# Tuning an antibody Fv against RuvC

The starting design is an antibody Fv modelled against RuvC, a bacterial enzyme that resolves Holliday junctions. Its heavy chain (HC) sits on target helices, while its light chain (LC) reaches across neighbouring strands.

Target: MRVIGIDPGTIVCGYGIVEKGPRNTLAHIHSGEIKLKQKSTLQDRLKAVYDSLGSTIEEYSPDHLCLEKIFYHKSIRAAMTLGSVRGIVLLLAAEHNLPLFEYNSTELKMALTGYGRAEKGQVQEMVKIVLNLKTSHPKMSLDCSDALALCICHLNSMNNRM

Starting design: VH: QVQLKQSGPGLVQPSQSLSITCTVSGFSLTSYSVHWVRQSPGKGLEWLGVITHSGRTFYNTPFTSRLSINKDNSKSQVFFKMNSLQSNDTAIYYCARTGGMNSHYLAYWGQGTLVTVSA VL: DILLTQSPVILSVSPGERVSFSCRASQSISERLHWYQQRTNGSPRLLIKYASELADGIPSRFSGSGSGTDFTLSINSVESEDIADYYCQQGFPLPLTFGAGTKLELK

Predicted structure:
Amino acid sequence: MRVIGIDPGTIVCGYGIVEKGPRNTLAHIHSGEIKLKQKSTLQDRLKAVYDSLGSTIEEYSPDHLCLEKIFYHKSIRAAMTLGSVRGIVLLLAAEHNLPLFEYNSTELKMALTGYGRAEKGQVQEMVKIVLNLKTSHPKMSLDCSDALALCICHLNSMNNRM
Amino acid sequence: QVQLKQSGPGLVQPSQSLSITCTVSGFSLTSYSVHWVRQSPGKGLEWLGVITHSGRTFYNTPFTSRLSINKDNSKSQVFFKMNSLQSNDTAIYYCARTGGMNSHYLAYWGQGTLVTVSA
Amino acid sequence: DILLTQSPVILSVSPGERVSFSCRASQSISERLHWYQQRTNGSPRLLIKYASELADGIPSRFSGSGSGTDFTLSINSVESEDIADYYCQQGFPLPLTFGAGTKLELK
């Protein structure tokens, strides 16, 4: 089972791909960021997200797509932009016939740390431990680690559904 | 009802170009990827590249400079073009559709096009 | 590129016997290994996807197993129509790669 997790943002869109191997071992396959240039138009930024994630899905052949649920935002403009980026992700899931799963921040933190109010740094450290990335990716961004956390959360929940 | 029918010449002169048209039916090129694979006595089955449902292409590294894959979704046709053929390019060339939209296994194959590069 | 090593090169068996085909990958590919049959003058035909999933229309006498680097295709009772070449293919990473094949023949 291979899963792509997507952490949509207004400036950076993080993504990660994790695979569950035969002994329930989790392997990091790929991760990266799509930087949404602040000076470019919204439509150009949305096209960049669509093209980059579409290429990643087609190259890495994930079975499921995971997305974080929307939260409150202080700015109406930021919320609309985030909604637009998230809309591109939903479109990609539909175009690629990928089953879509959503998790909230509490679910992610509980799955990674056992504590629903864990800080992002604590979640990132657990992602590195679970995926054995401390030596190969010592300076992983929080956006990438959040995307990988979605993957881990989902793959662990699939065990409970079996 | 899924079918891939291939056309194209059997005999090619050295250093010339090869063109094969794969005409598909029973599915939309906007829903599935089409791969190209060749089979030769020397190298067996060799993956050449893919054009995805969205029109993106990925090529095997040795062929990136001389291979071009294009499609026309409205005509249900995929076009394979390879330049600068040599004798070791003599093979049967196949187009094949994936089983799923983003899967990398090849569920449906064309009949193959034998291409002979004369000495 | 992932190297797939198939063994043996030739399998000679009598009708009704069980036969197994081996495919070994040069690094772990998880379960992303697929099996094809090719009869003389025919195109490849998908038999097994994802190491163990039977493709549509494939007889239940075919089965697949394995993960990581070691994979097996089995026919539990060989029939005369099974005379063919058998290939494994890895589905990730790109480029896709194939094994050299195993020829099945009847005694």
């Amino acid at each position: 089972m291979r899963v792509i997790g997507i952490d949509p943002g207004t400036i950076v869109c993080g993504y990660g791909i994790v695979e569950k191997g035969p002994r329930n071992t989790l392997a990091h396959i790929h991760s990266g960021e799509i930087k949404l240039k602040q000076k470019s138009t919204l439509q150009d930024r949305l096209k960049a997200v669509y093209d980059s994630l579409g290429s990643t899905i087609e190259e890495y052949s994930p079975d499921h797509l995971c997305l974080e649920k929307i939260f409150y935002h202080k700015s109406i403009r930021a919320a609309m932009t985030l909604g637009s980026v998230r809309g591109i992700v939903l479109l990609l899931a539909a175009e690629h016939n990928l089953p879509l799963f959503e998790y909230n921040s509490t679910e992610l933190k509980m799955a990674l740390t056992g504590y629903g109010r864990a800080e992002k740094g604590q979640v990132q450290e657990m992602v590195k431990i679970v995926l054995n990335l401390k030596t190969s990716h010592p300076k992983m961004s929080l956006d990438c680690s959040d995307a990988l956390a979605l993957c881990i959360c989902h793959l662990n929940s699939m065990n409970n559904r079996m | 009802q899924v079918q891939l029918k291939q056309s194209g010449p059997g005999l090619v002169q050295p250093s010339q170009s090869l063109s094969i048209t794969c005409t598909v039916s029973g599915f939309s090129l906007t829903s599935y990827s089409v791969h190209w694979v060749r089979q030769s006595p020397g190298k067996g089955l060799e993956w050449l590249g893919v054009i995805t449902h969205s029109g993106r292409t990925f090529y095997n590294t040795p062929f990136t400079s001389r291979l071009s894959i294009n499609k026309d979704n409205s005509k249900s046709q995929v076009f394979f073009k390879m330049n600068s053929l040599q004798s070791n390019d003599t093979a049967i060339y196949y187009c094949a559709r994936t089983g799923g939209m983003n899967s990398h296994y090849l569920a449906y194959w064309g009949q193959g096009t034998l291409v002979t590069v004369s000495a | 590129d992932i190297l797939l090593t198939q063994s043996p090169v030739i399998l000679s068996v009598s009708p009704g016997e069980r036969v197994s085909f081996s495919c070994r990958a040069s690094q772990s590919i998880s379960e992303r290994l697929h099996w094809y049959q090719q009869r003389t003058n025919g195109s490849p035909r998908l038999l097994i996807k994802y190491a163990s999933e039977l493709a549509d229309g494939i007889p239940s006498r075919f089965s697949g197993s394995g993960s990581g680097t070691d994979f097996t295709l089995s026919i539990n009772s060989v029939e005369s129509e099974d005379i063919a070449d058998y290939y494994c293919q890895q589905g990730f990473p790109l480029p896709l790669t194939f094994g050299a094949g195993t020829k099945l023949e009847l005694k």

Numbering runs sequentially along each chain, without an antibody scheme. Binder residues are marked HC or LC; unmarked residues belong to the target. CDR-H2 surrounds Glu58, CDR-H3 meets His96 and Ser61, and the LC loops cover Arg2, Glu19 and Ile29.

Each round tests swaps on the best design so far, the incumbent. All structures and binding outcomes here come from computation, and none is measured.

## Round 1: LC R32Q and LC F92E

LC Arg32, in CDR-L1, forms a salt bridge with Glu19, hydrogen-bonds to the Ser61 backbone and lies against the like-charged Arg2. LC Phe92, in CDR-L3, rests on Arg2, Ile29, Glu59 and Tyr60.

The pair is predicted to diminish binding sharply, and no reliable pose emerges. Removing a positive charge and replacing a ring with a carboxylate probably suits this acidic surface poorly.

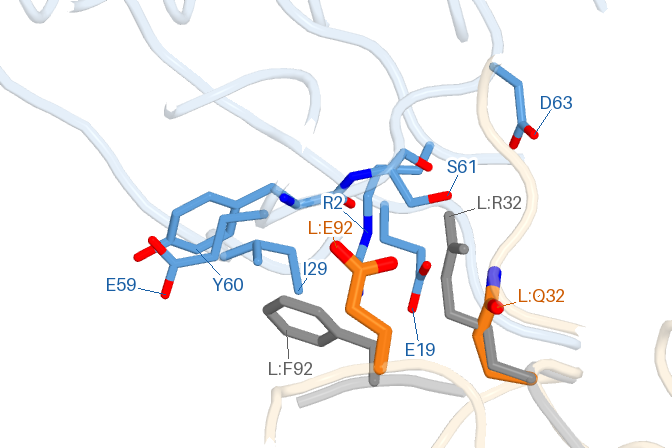
LC R32Q and F92E on the earlier pose near Arg2, Glu19 and Ile29, with old side chains gray, new ones orange and target residues blue. Dashes in these pictures mark polar contacts in a single prediction; the text goes by what most predictions agree on, which may be fewer bonds.

## Round 2: HC N102E and LC Y50L

HC Asn102, in CDR-H3, hydrogen-bonds to His96 and, through its backbone, to Ser61. LC Tyr50, in CDR-L2, makes no consistent contact.

This variant scores far below the incumbent and cannot be placed with confidence. The new glutamate may be repelled by Glu58, though the LC swap could also contribute.

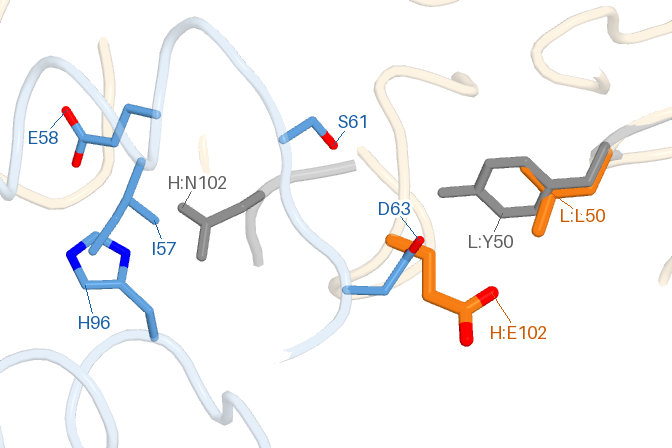
HC N102E and LC Y50L on the earlier pose, with Glu58, Ser61 and His96.

## Round 3: HC R56H and HC S103Y

HC Arg56, in CDR-H2, lies against Ser55 and pairs with Glu58. HC Ser103, in CDR-H3, only grazes Ser61.

The design ranks much lower, with an uncertain pose. Histidine is shorter and mostly neutral, so it probably cannot preserve the salt bridge.

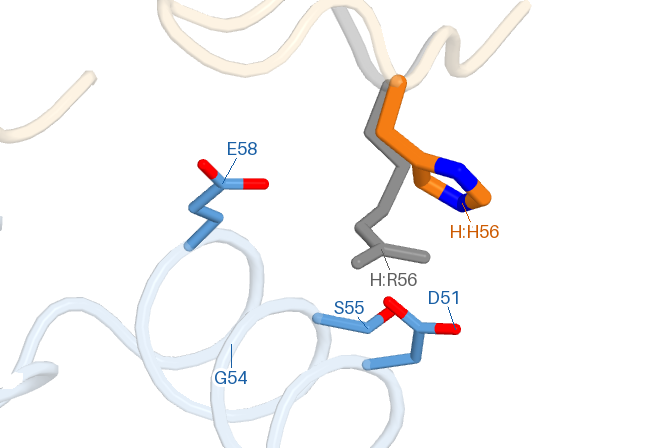
HC R56H on the earlier pose, near Asp51, Ser55 and Glu58.

## Round 4: HC S54Y and HC M101Y

HC Ser54 hydrogen-bonds to Glu58, and HC Met101 leans on His96.

With both tyrosines, the Fv is predicted to bind far worse. No dependable pose results, but either ring could plausibly crowd the helices.

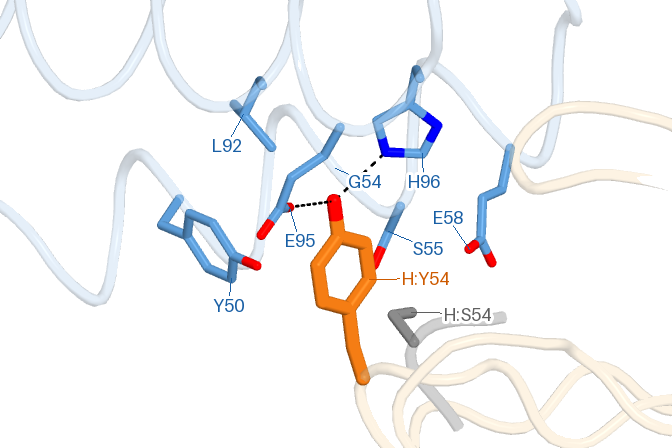
HC S54Y beside Ser55, Glu58 and His96.

## Round 5: HC T52K and HC H53R

Both original CDR-H2 residues hydrogen-bond to Glu58, and HC His53 also bonds to and rests on His96.

Predicted binding falls steeply, and the placement is unclear. Positive charge alone is evidently insufficient near Glu58; these long side chains may not fit where shorter ones do.

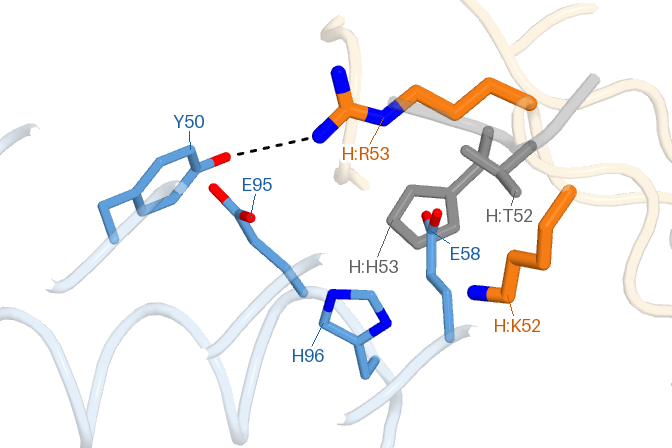
HC T52K and H53R around Glu58 and His96.

## Round 6: HC T52F and LC P93Y

HC Thr52 both touches and hydrogen-bonds to Glu58. LC Pro93, in CDR-L3, has no lasting contact.

These swaps are predicted to boost binding greatly, and both enter the incumbent. HC Phe52 lies against Glu58 without the hydrogen bond, and LC Tyr93 reaches Ile29. LC Phe92 leaves Tyr60 but gains a backbone hydrogen bond to Arg2. The rings probably bury more surface, although their separate contributions are unknown.

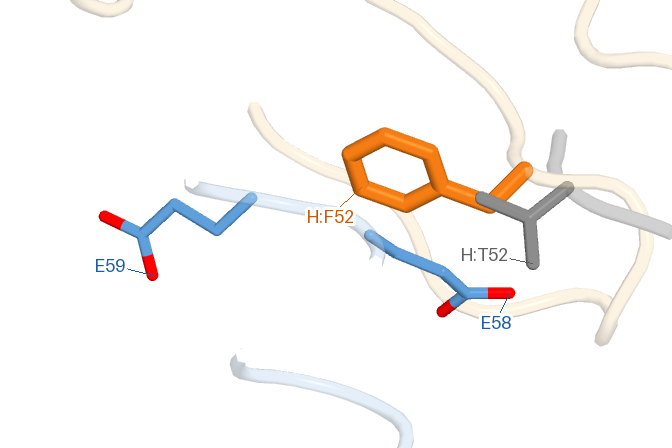
HC T52F next to Glu58 and Glu59.

## Round 7: HC M101E and HC H104Y

In CDR-H3, HC Met101 now touches Glu95 and His96. HC His104 hydrogen-bonds to the backbone of Glu58 and Glu59 and contacts Ser61.

The variant ranks far lower and lacks a convincing pose. Glutamate may repel Glu95, while tyrosine may be too long to reproduce the histidine's bonds.

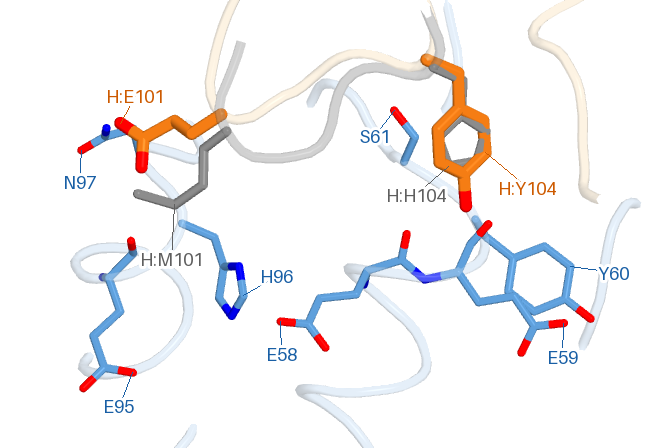
HC M101E and H104Y on the earlier pose, with Glu58, Glu59, Glu95 and His96.

## Round 8: HC H104L and LC Y93S

HC His104 bonds to the backbone near a target helix's end, and LC Tyr93 covers Ile29.

The result scores below the incumbent. HC Leu104 still touches Ser61 but cannot form those bonds, and LC Ser93 holds no steady contact. HC Asn102 and LC Arg32 also lose hydrogen bonds, suggesting a wider loosening.

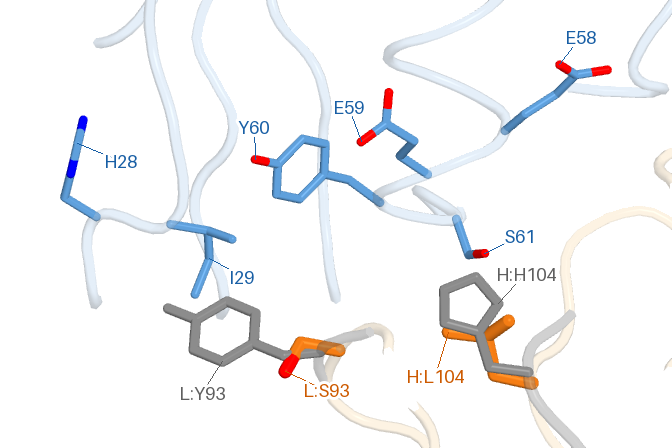
HC H104L and LC Y93S with Ile29, Glu58, Glu59 and Ser61.

## Round 9: HC N102L and LC Y93K

HC Asn102 hydrogen-bonds to Ser61 and His96, while LC Tyr93 sits on Ile29.

Predicted binding is essentially unchanged, so the incumbent stays. HC Leu102 nestles among Ile57, Glu58, Ser61, His96 and Leu98, whereas LC Lys93 merely brushes Glu59 and Tyr60. New hydrophobic packing may offset the lost hydrogen bonds and ring contact.

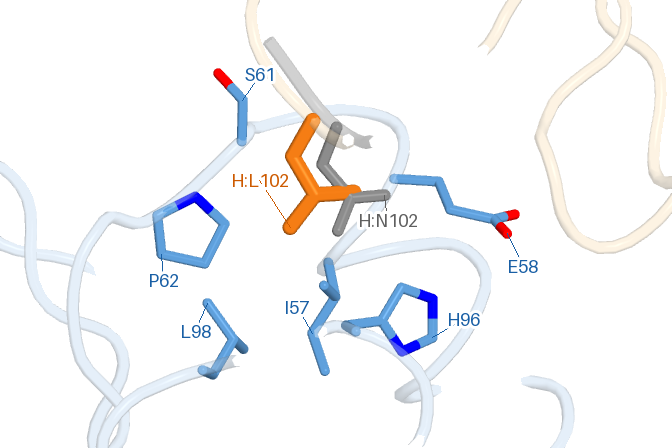
HC N102L among Ile57, His96 and Leu98.

## Round 10: LC S30Y and LC L94R

LC Ser30, in CDR-L1, hydrogen-bonds to Glu19 and the Lys20 backbone. LC Leu94, in CDR-L3, rests on Glu59.

The Fv is predicted to bind much worse, without a trustworthy pose. Tyrosine may overfill the serine's space, and any attraction between arginine and Glu59 fails to rescue the pair.

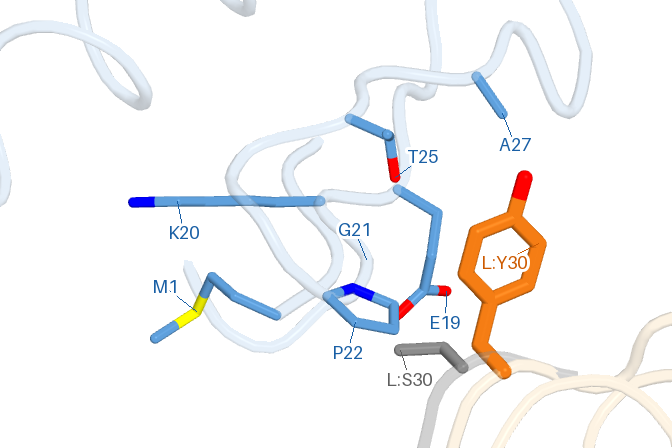
LC S30Y beside Glu19, Lys20 and Pro22.

## Round 11: HC F58L and LC F92Y

HC Phe58, in CDR-H2, touches Glu59. LC Phe92 lies on Glu19 and Ile29, its backbone bonded to Arg2.

This design ranks higher and becomes the incumbent, carrying both swaps. LC Tyr92 keeps the same contacts, while HC Leu58 has no steady partner. HC His104 and LC Tyr93 gain contact with Tyr60, though the histidine loses its Glu58 bond. The swapped residues' own contacts do not explain the gain, which may reflect a small resettling.

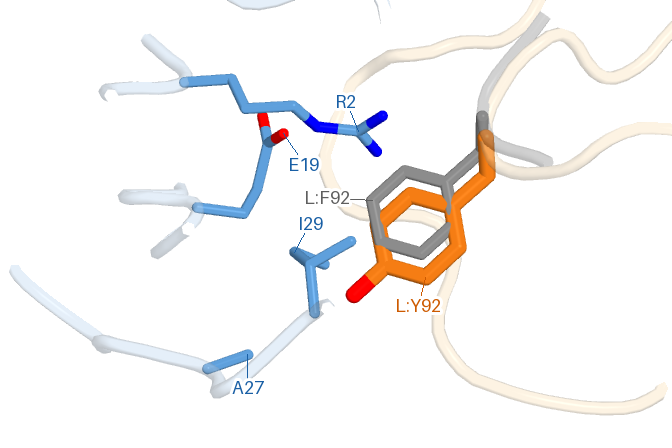
LC F92Y with Arg2, Glu19 and Ile29.

## Round 12: LC R32F and LC L94N

LC Arg32, still beside Arg2, now forms salt bridges with Glu19 and Asp63. LC Leu94 contacts Glu59.

The variant scores far below the incumbent, and its pose is unresolved. As in round 1, losing the arginine's charge is a likely cause, though again a second swap accompanies it.

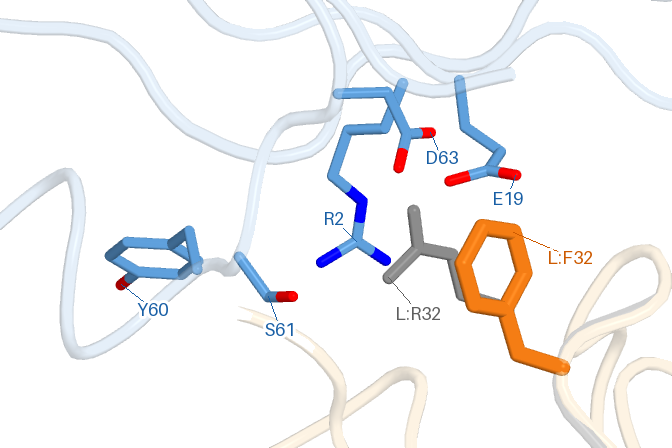
LC R32F on the earlier pose, near Arg2, Glu19 and Asp63.

## Round 13: HC S54Y and LC Y93D

HC Ser54 bonds to Glu58. LC Tyr93 lies against Ile29 and Tyr60 and hydrogen-bonds to the Ile29 backbone.

Together the swaps are predicted to diminish binding severely, leaving no credible pose. HC Tyr54 may again be too bulky, and aspartate trades a ring for negative charge on an already acidic face.

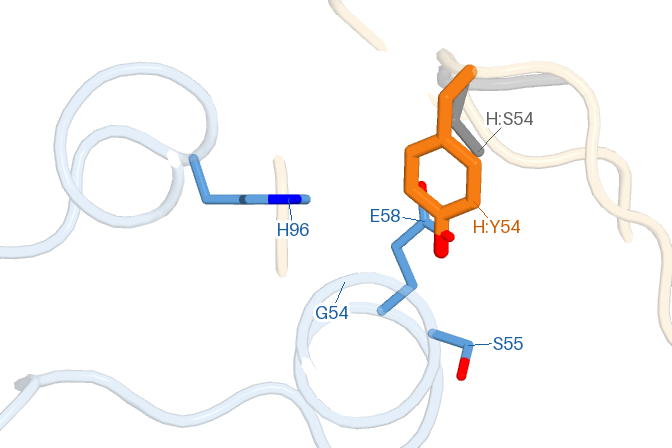
HC S54Y on the earlier pose, beside Ser55, Glu58 and His96.

## Round 14: HC R56E and LC Y93N

HC Arg56 now pairs with both Asp51 and Glu58 while touching Ser55. LC Tyr93 engages Ile29 and Tyr60.

The design is predicted to bind worse. HC Glu56 only skims Ser55, and LC Asn93 scarcely reaches Arg2 and Ile29. The vanished salt bridges and ring packing probably both cost something.

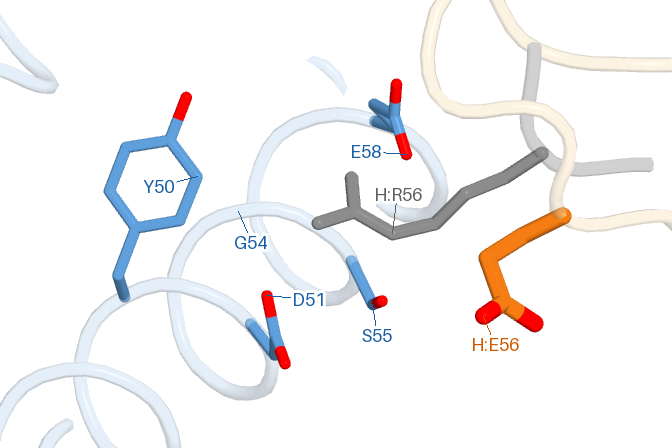
HC R56E with Asp51, Ser55 and Glu58.

## Round 15: HC M101S and LC E31V

HC Met101 rests on His96, and LC Glu31, in CDR-L1, on Pro22.

This combination ranks lower. LC Val31 retains the Pro22 contact, but HC Ser101 leaves His96 and just brushes Asn97. Serine is probably too short to cover the histidine.

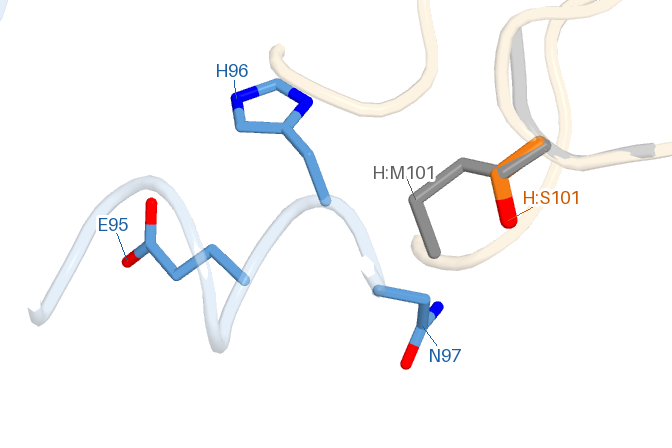
HC M101S near His96 and Asn97.

## Round 16: HC F52N and LC L94H

HC Phe52 and LC Leu94 lie against Glu58 and Glu59, respectively.

The variant scores far below the incumbent and yields no reliable placement. These more polar residues may cover the glutamates' carbon chains less well.

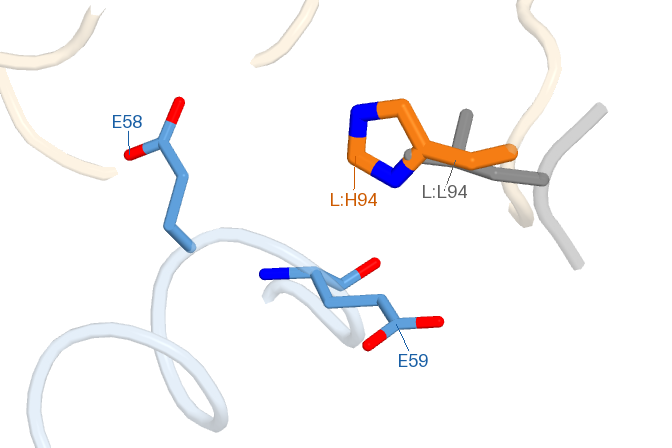
LC L94H next to Glu58 and Glu59.

## The final design

The best design comes from round 11 and carries HC T52F, HC F58L, LC F92Y and LC P93Y. It is predicted to bind far better than the start, with a confidently modelled interface.

Final design: VH: QVQLKQSGPGLVQPSQSLSITCTVSGFSLTSYSVHWVRQSPGKGLEWLGVIFHSGRTLYNTPFTSRLSINKDNSKSQVFFKMNSLQSNDTAIYYCARTGGMNSHYLAYWGQGTLVTVSA VL: DILLTQSPVILSVSPGERVSFSCRASQSISERLHWYQQRTNGSPRLLIKYASELADGIPSRFSGSGSGTDFTLSINSVESEDIADYYCQQGYYLPLTFGAGTKLELK

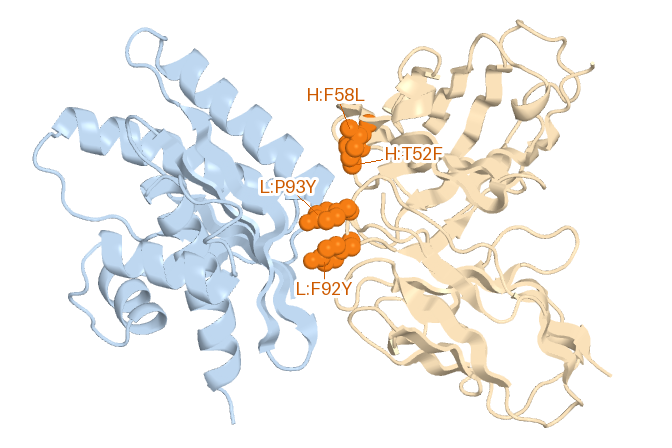
The whole final complex, with the target pale blue, the binder pale orange and side chains changed from the start as orange spheres.

## What this target wants

Because every swap comes paired, these preferences are inferences. On the helices, the predictions favor surrounding Glu58 with an aromatic ring at HC position 52, hydrogen bonds from HC His53 and HC Ser54, and the charge of HC Arg56, which also reaches Asp51. HC Met101 covers His96, and HC His104 bonds to the Glu59 backbone. HC position 102 takes asparagine and appears to tolerate leucine.

On the LC side, they favor LC Arg32 between Glu19 and Asp63, a small polar LC Ser30, tyrosines at LC positions 92 and 93 over Ile29, and LC Leu94 against Glu59.

They disfavor adding carboxylates to this acidic face, removing either salt-bridging arginine, and putting bulky rings in place of the hydrogen-bonding serines. Extra positive charge offers no dependable shortcut: the favored designs keep the existing salt bridges and add aromatic packing beside them.